# Mutations in a Minibinder Against Protein-Glutamine Glutaminase

Target, protein-glutamine glutaminase from Bacillota (possibly one domain of it): MLNVGIGEYIISDDPSEVIVTHALGSCVALIVHCTHTKHTAMAHIVLPENSSIKNQALYKMKPGYFASDIVPIMVNYFLNELGCKKSHLDLFLVGGAVSRLSTDQFLVGQKNKAMVLHLVRSYGLKIDDSETGERFSRTVTVKVSNGHIHVKRQNMIL

Starting minibinder, the first running best: MSRKERLKLIERNLKRLERLLKLFQRGEKSYEEAIMEIVEILEESKELFDGSAVAHLFVMALDESPSPELDEAIDALIREIRRLIRRVRRMQ

Nothing here was measured in a laboratory: the structures are computed, and each effect was called from a structure prediction model's score for the interface.

## Glu43→Lys, Leu62→Ile and Leu84→Gly

Round 1 combined Glu43→Lys, Leu62→Ile and Leu84→Gly, and the triple mutant was less likely to bind, by the model. The starting design was kept. In it, Glu43 on helix 2 formed a salt bridge with the target's Lys62, Leu84 on helix 4 packed against the target's Leu101, and Leu62 on helix 3 only grazed the target's Lys54. The variant could not be placed reliably, so its contacts are unknown. Lys43 would put like charges together at Lys62, a plausible contributor, but the three mutations were not separated.

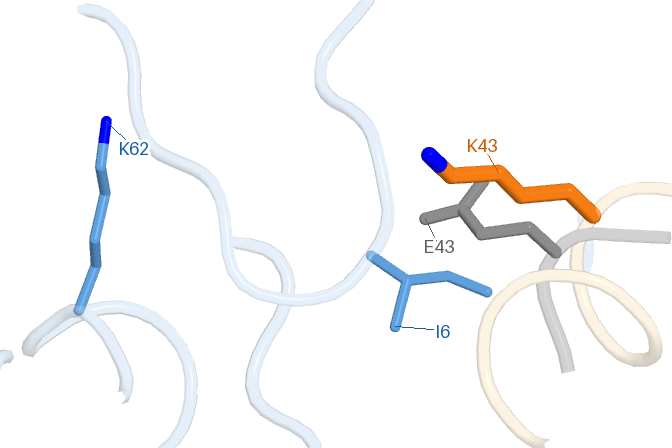
Close-up of Glu43→Lys, with the old side chain gray, the new one orange, and the target's Ile6 and Lys62 blue. Each close-up shows one of several predicted models, with close polar atoms joined by dashes; the text counts only contacts that most of the models share.

## Tyr31→Ser, Ile35→Val and Val39→Ile

Round 2 changed three helix 2 residues, Tyr31→Ser, Ile35→Val and Val39→Ile, and predicted affinity was essentially unchanged. None was carried forward. Tyr31 had packed against the target's Asn55 and hydrogen-bonded to it; Ser31 kept no steady contact. Val35 still packed on the target's Leu58, as Ile35 had. Ile39 kept its predecessor's contacts with the target's Lys62 and Tyr65 and added Leu58. Elsewhere, a backbone hydrogen bond between the binder's Leu48 and the target's Leu158 disappeared. The extra nonpolar contact at position 39 may have offset these losses.

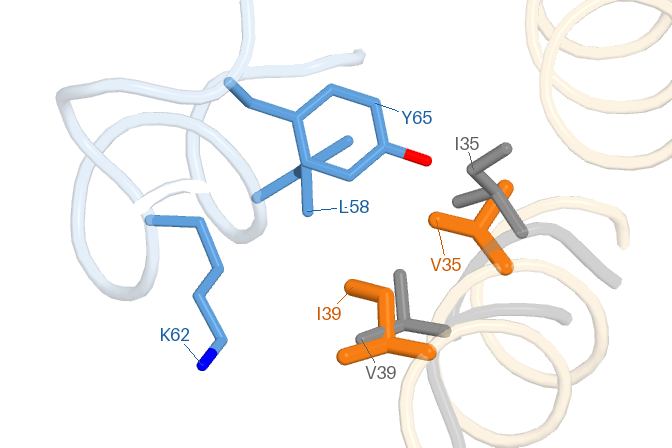
Close-up of Val39→Ile and Ile35→Val beside the target's Leu58, Lys62 and Tyr65.

## Glu43→Leu, Leu62→Ile and Ala73→Met

Round 3 joined Glu43→Leu and Leu62→Ile to Ala73→Met on helix 4. The combination was predicted to weaken binding, and the starting design remained the running best. Glu43 again stood to lose its salt bridge with the target's Lys62, since leucine carries no charge. Leu62 had made only slight contact with the target's Lys54, and Ala73 had no steady contact at all. With no dependable model of the variant, the loss of charge pairing is a possible cause, not an isolated one.

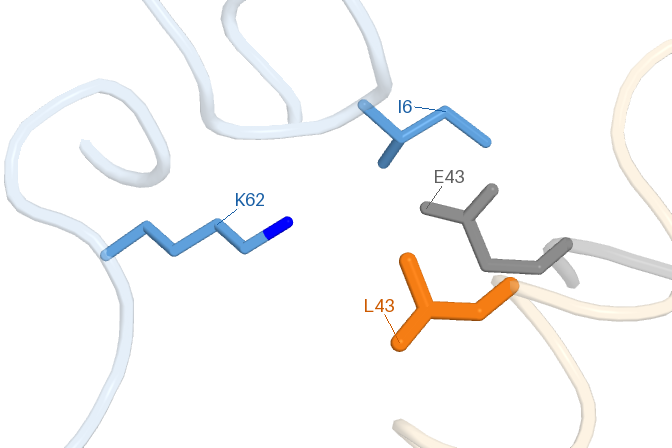
Close-up of Glu43→Leu with the target's Ile6 and Lys62.

## Asp50→Ser

Round 4 tested Asp50→Ser alone, and predicted affinity fell. The mutation was dropped. Asp50, on helix 3, had packed against the target's Gly25 and Ser26 and hydrogen-bonded to both the backbone and the side chain of Ser26. The model gave no trustworthy placement for the serine variant. Serine can still hydrogen-bond, but it is shorter and uncharged, so it probably could not replace what aspartate did here. As the only change, this loss can be assigned to position 50.

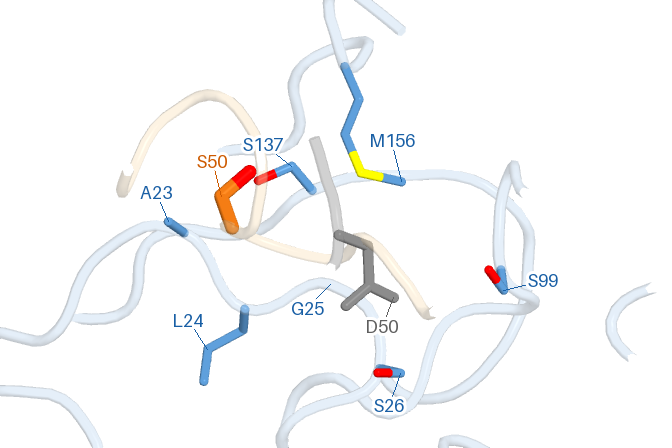
Close-up of Asp50→Ser, the variant laid onto the earlier design's pose, with target residues including Gly25, Ser26 and Ser99.

## His56→Leu, Leu62→Tyr and Glu64→Trp

Round 5 altered helix 3 at three places, His56→Leu, Leu62→Tyr and Glu64→Trp, and the modelled interaction got weaker. The running best did not change. His56 had packed among the target's Leu47, Phe106 and Val108, while Leu62 and Glu64 each made only marginal contact with the target's Lys54. The variant's own contacts could not be read with confidence. Two bulky aromatic residues near a lightly touched edge may have fitted poorly, yet the loss of His56 could matter as much.

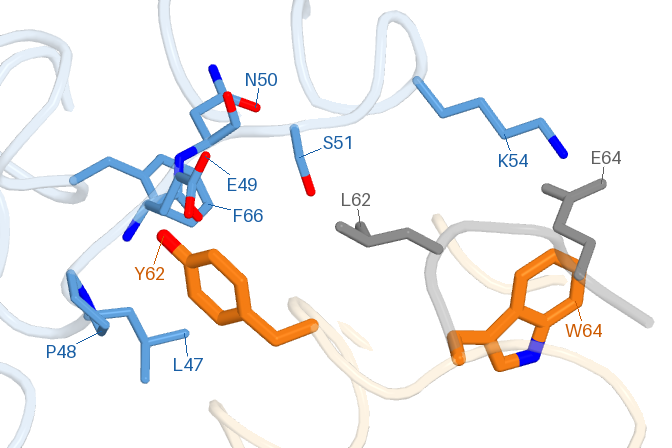
Close-up of Leu62→Tyr and Glu64→Trp, the variant laid onto the earlier design's pose, with target residues including Leu47, Lys54 and Phe66.

## Ile10→Trp, Glu43→Met and Glu80→Tyr

Round 6 brought together Ile10→Trp on helix 1, Glu43→Met on helix 2 and Glu80→Tyr on helix 4. By the model, this variant was less likely to bind, and it was set aside. Ile10 had only brushed the target's Leu158. Glu43 had its salt bridge with the target's Lys62, and Glu80 hydrogen-bonded to the backbone and side chain of the target's Ser102. Neither methionine nor tyrosine carries glutamate's negative charge, which may have hurt, although no single mutation can be blamed and the new pose was uncertain.

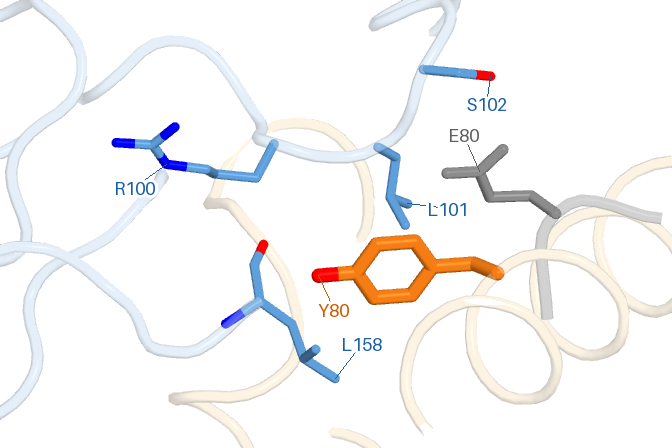
Close-up of Glu80→Tyr, the variant laid onto the earlier design's pose, with the target's Arg100, Leu101, Ser102 and Leu158.

## Ala76→Glu

Round 7 made one mutation, Ala76→Glu on helix 4, and it was predicted to weaken binding. Alanine stayed. Ala76 had no steady contact with the target, and the model offered no reliable position for Glu76. The contacts therefore do not explain the drop, even though the mutation was tested alone.

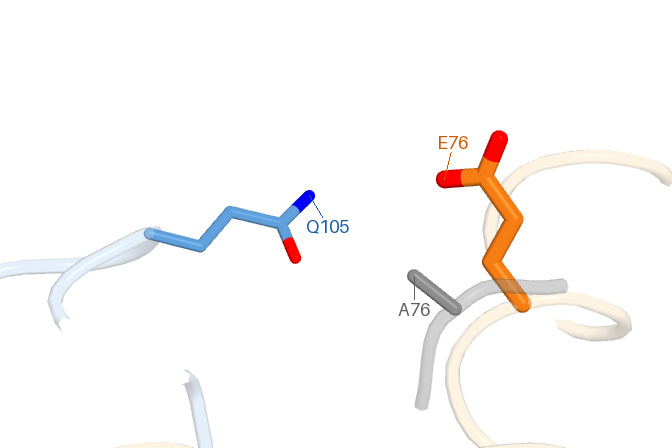
Close-up of Ala76→Glu near the target's Gln105.

## Val59→Leu

In round 8, Val59→Leu on helix 3 left predicted affinity about where it was, so valine was retained. Val59 had packed on the target's Leu47. The larger Leu59 kept that contact and reached the target's Phe66 as well, but the backbone hydrogen bond between the binder's Leu48 and the target's Leu158 was lost. The added nonpolar contact and the lost hydrogen bond may have balanced out.

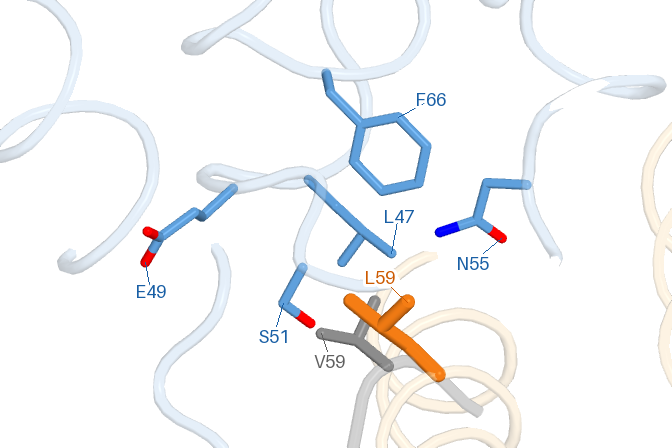
Close-up of Val59→Leu with target residues including Leu47, Asn55 and Phe66.

## Ala55→Leu

Round 9 tested Ala55→Leu, also on helix 3, and the model saw no meaningful difference in binding. Alanine was kept. Ala55 had lightly touched the target's Val46, Leu47 and Tyr65; Leu55 packed firmly against Val46. Two further contacts appeared, from the binder's Leu42 to the target's Ile6 and from the binder's Asp63 to the target's Ser52. Why these additions brought no predicted gain is not evident from the contacts.

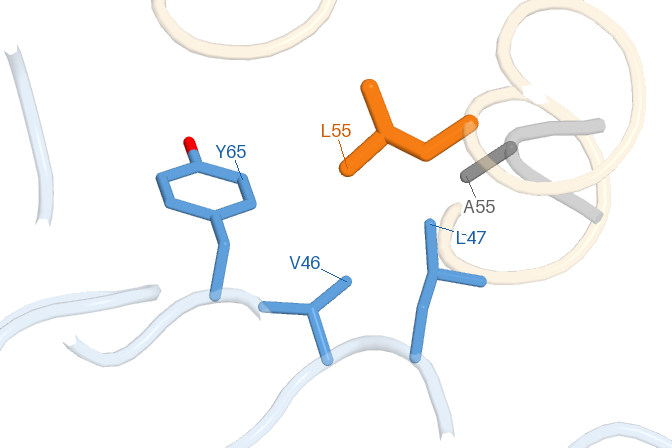
Close-up of Ala55→Leu with the target's Val46, Leu47 and Tyr65.

## Leu42→Phe, Ser52→Lys and Glu80→Arg

Round 10 paired Leu42→Phe on helix 2 with Ser52→Lys on helix 3 and Glu80→Arg on helix 4, and predicted affinity decreased. All three were discarded. Leu42 had made faint contact with the target's Ile6 and Tyr65, Ser52 had hydrogen-bonded to the target's Ser26, and Glu80 had held the target's Ser102 through hydrogen bonds. The variant's pose was not dependable. Long, positively charged side chains may not have suited the sites of Ser52 and Glu80, but the combination hides which mutation did the harm.

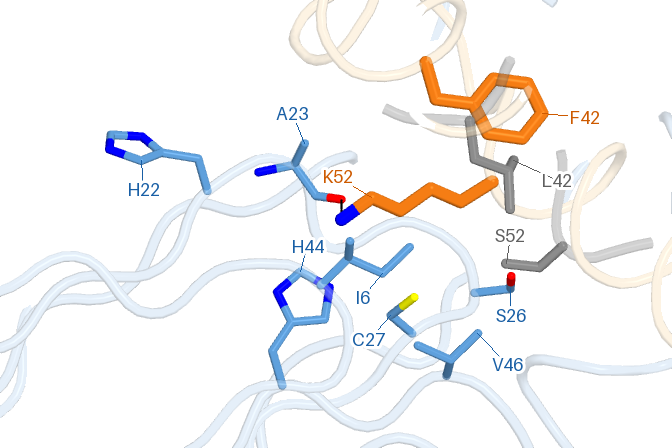
Close-up of Ser52→Lys and Leu42→Phe with target residues including Ile6, Ser26 and Val46.

## Gly51→Val, His56→Phe and Glu64→Lys

Round 11 made three helix 3 mutations, Gly51→Val, His56→Phe and Glu64→Lys, and together they were predicted to strengthen binding. This variant became the running best. Val51 lightly touched the target's Cys27, where Gly51 had made no steady contact. Phe56 preserved packing on the target's Leu47, Phe106 and Val108. Residue 64 moved from slight contact to a hydrogen bond from its own backbone to the target's Lys54. Ser52 now hydrogen-bonded to the backbone of the target's Val46, and Asp63 packed on the target's Ser52. Phenylalanine's nonpolar ring may suit its greasy surroundings better than histidine, but the gain belongs to the group.

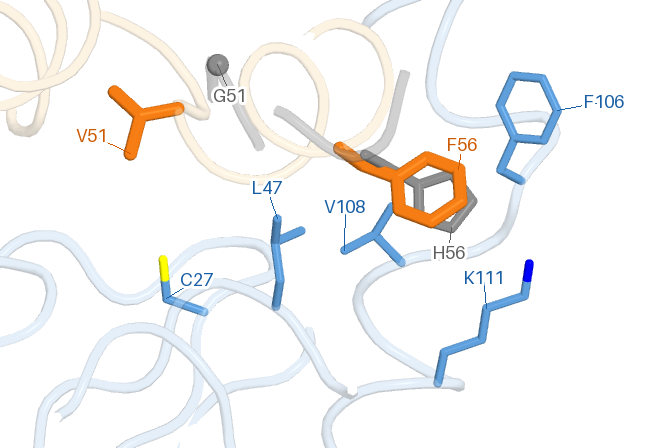
Close-up of His56→Phe and Gly51→Val with target residues including Cys27, Leu47, Phe106 and Val108.

## Ser52→Ala

Round 12 applied Ser52→Ala on its own, and the predicted gain was large. Ala52 was carried forward. Ser52 had packed on the target's Ser26 and Cys27 and hydrogen-bonded to the backbone of Val46; Ala52 made no steady target contact. The whole pose shifted, however. The binder's Glu32 gained packing on the target's Lys54, and Val39 on Leu58 and Tyr65. In exchange, contacts from Arg6 to the target's Ile157, Ile35 to Leu58, and Glu43 to the backbone of Ile6 were lost. Alanine, small and without a polar group to satisfy, may have permitted the new arrangement.

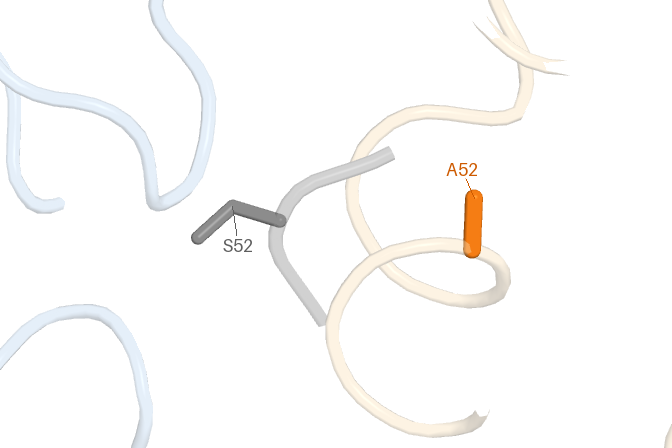
Close-up of Ser52→Ala, the old binder laid onto the new pose, with no target residue close enough to be drawn.

## Phe49→Arg

Round 13 introduced Phe49→Arg at helix 3, and predicted affinity rose. Arginine joined the running best. Phe49 had packed on the target's Ala23, Gly25 and Met156. Arg49 instead packed on the target's Ile6 and hydrogen-bonded to the backbone of His22. The binder's Leu42 gained Tyr65, while Lys46 lost Ile6 and Asp50 lost packing on Ser99 and Leu101. A polar, charged side chain could make a hydrogen bond that phenylalanine's side chain could not, which may account for the gain.

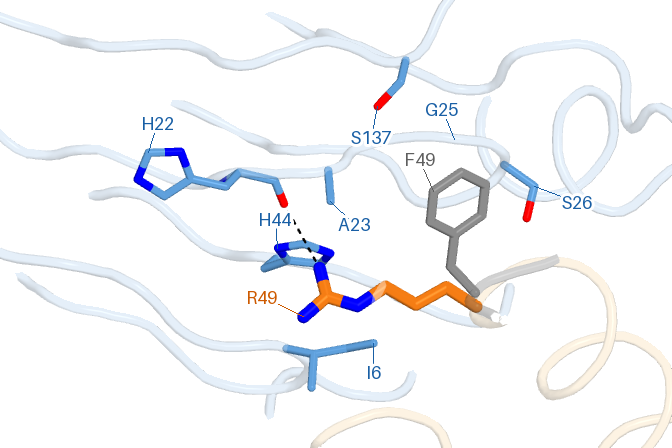
Close-up of Phe49→Arg with target residues including Ile6, His22, Ala23 and Gly25.

## Phe58→Met

Round 14 replaced another helix 3 aromatic, Phe58→Met, with no real change in predicted affinity. Phenylalanine remained. Both side chains packed on the target's Phe106, so a flexible nonpolar residue probably served about as well as an aromatic ring.

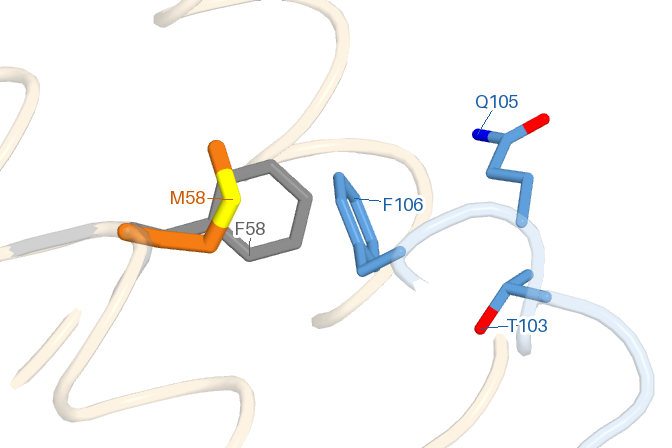
Close-up of Phe58→Met with the target's Thr103, Gln105 and Phe106.

## Phe58→Tyr

In round 15, Phe58→Tyr likewise left the modelled interaction at the same strength, and it was not adopted. Tyr58 kept its packing on the target's Phe106 and added a hydrogen bond to the backbone of Thr103; the binder's Leu57 also gained contact with the target's Val108. The contacts do not show why these additions failed to raise predicted affinity.

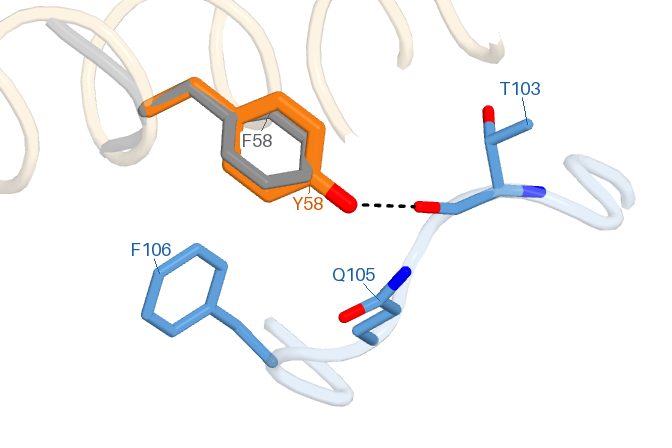
Close-up of Phe58→Tyr with the target's Thr103, Gln105 and Phe106.

## Val51→Ile, Ala73→Thr and Ala76→His

Round 16 combined Val51→Ile on helix 3 with Ala73→Thr and Ala76→His on helix 4, and binding was predicted to be no more or less likely. The running best stood. Ile51 packed on the target's Leu101 just as Val51 had. Thr73 and His76 turned slight contacts into packing on the target's Phe106 and Thr103, respectively, but the binder's Val54 lost the target's Asp104. These modest gains and the loss may have cancelled.

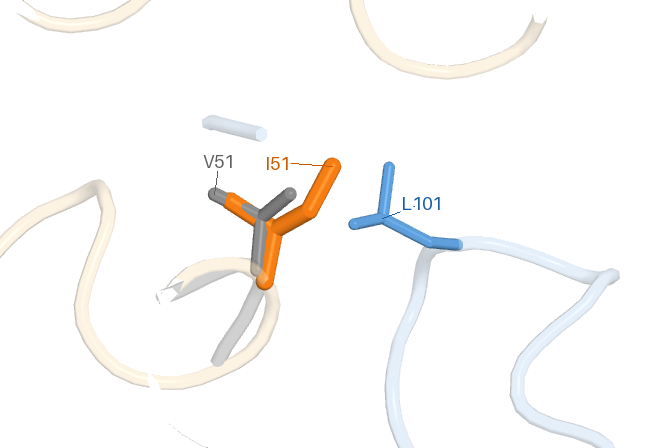
Close-up of Val51→Ile with the target's Leu101.

## Met36→Leu

Round 17 tested Met36→Leu on helix 2, and predicted affinity held steady. Methionine was kept. Met36 had packed on the target's Met61, whereas Leu36 had no steady target contact. That contact probably contributed little to the prediction.

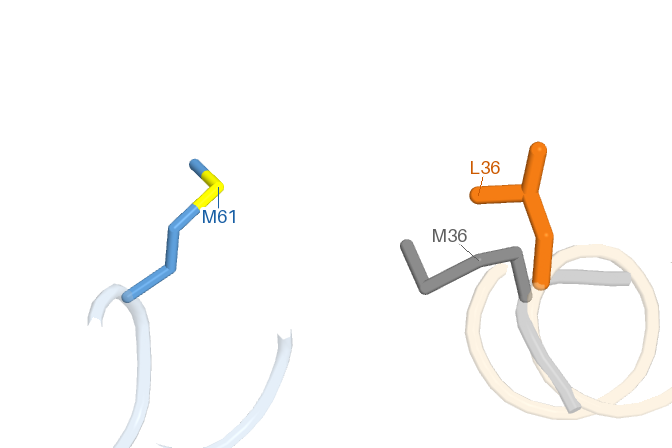
Close-up of Met36→Leu with the target's Met61.

## The final design

The best design carried Phe49→Arg, Gly51→Val, Ser52→Ala, His56→Phe and Glu64→Lys. By the model, it was far more likely to bind than the starting design, and its interface was predicted with confidence.

Final minibinder: MSRKERLKLIERNLKRLERLLKLFQRGEKSYEEAIMEIVEILEESKELRDVAAVAFLFVMALDKSPSPELDEAIDALIREIRRLIRRVRRMQ

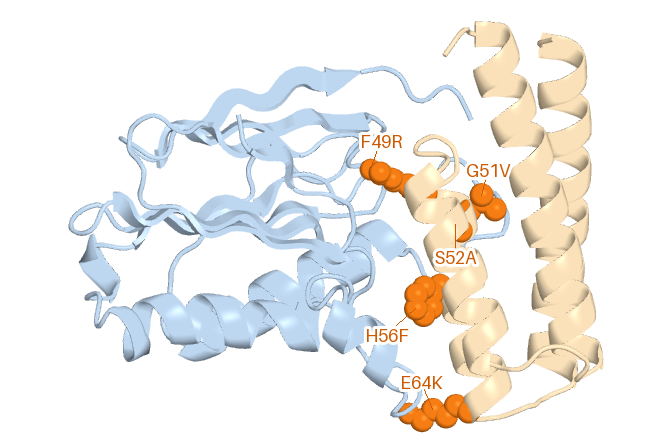
The whole final complex, with the target pale blue, the binder pale orange, and the side chains that differ from the start shown as orange spheres.

## What this target wants from a binder

The predictions favor a helix 3 that mixes precise polar contacts with nonpolar packing. Position 50 needs aspartate, which hydrogen-bonds to the target's Ser26; serine alone was predicted to be worse. Position 49 favors arginine over phenylalanine, and position 52 favors small, nonpolar alanine over serine. Phenylalanine at 56 sits among the target's Leu47, Leu58, Tyr65 and Phe66 in the final model. It came in with a favorable group, whereas leucine there appeared in an unfavorable one, so its own share is unknown.

Acidic residues look valuable at two other positions. Glu43 pairs with the target's Lys62, and Glu80 hydrogen-bonds to Ser102 and Thr103. Every replacement tried at either position accompanied a predicted loss, though always alongside other mutations. Keeping both is the cautious choice.

Nonpolar positions were more forgiving. Residues 36, 55, 58 and 59 tolerated the single substitutions tried, and Val51→Ile was neutral within its group. Extra contacts there did not improve the prediction.

The clearest things to avoid are serine at 50 and glutamate at 76, although histidine at 76 was tolerated in a later group. Positive charge at 43, 52 or 80 is also suspect, but was never tested alone.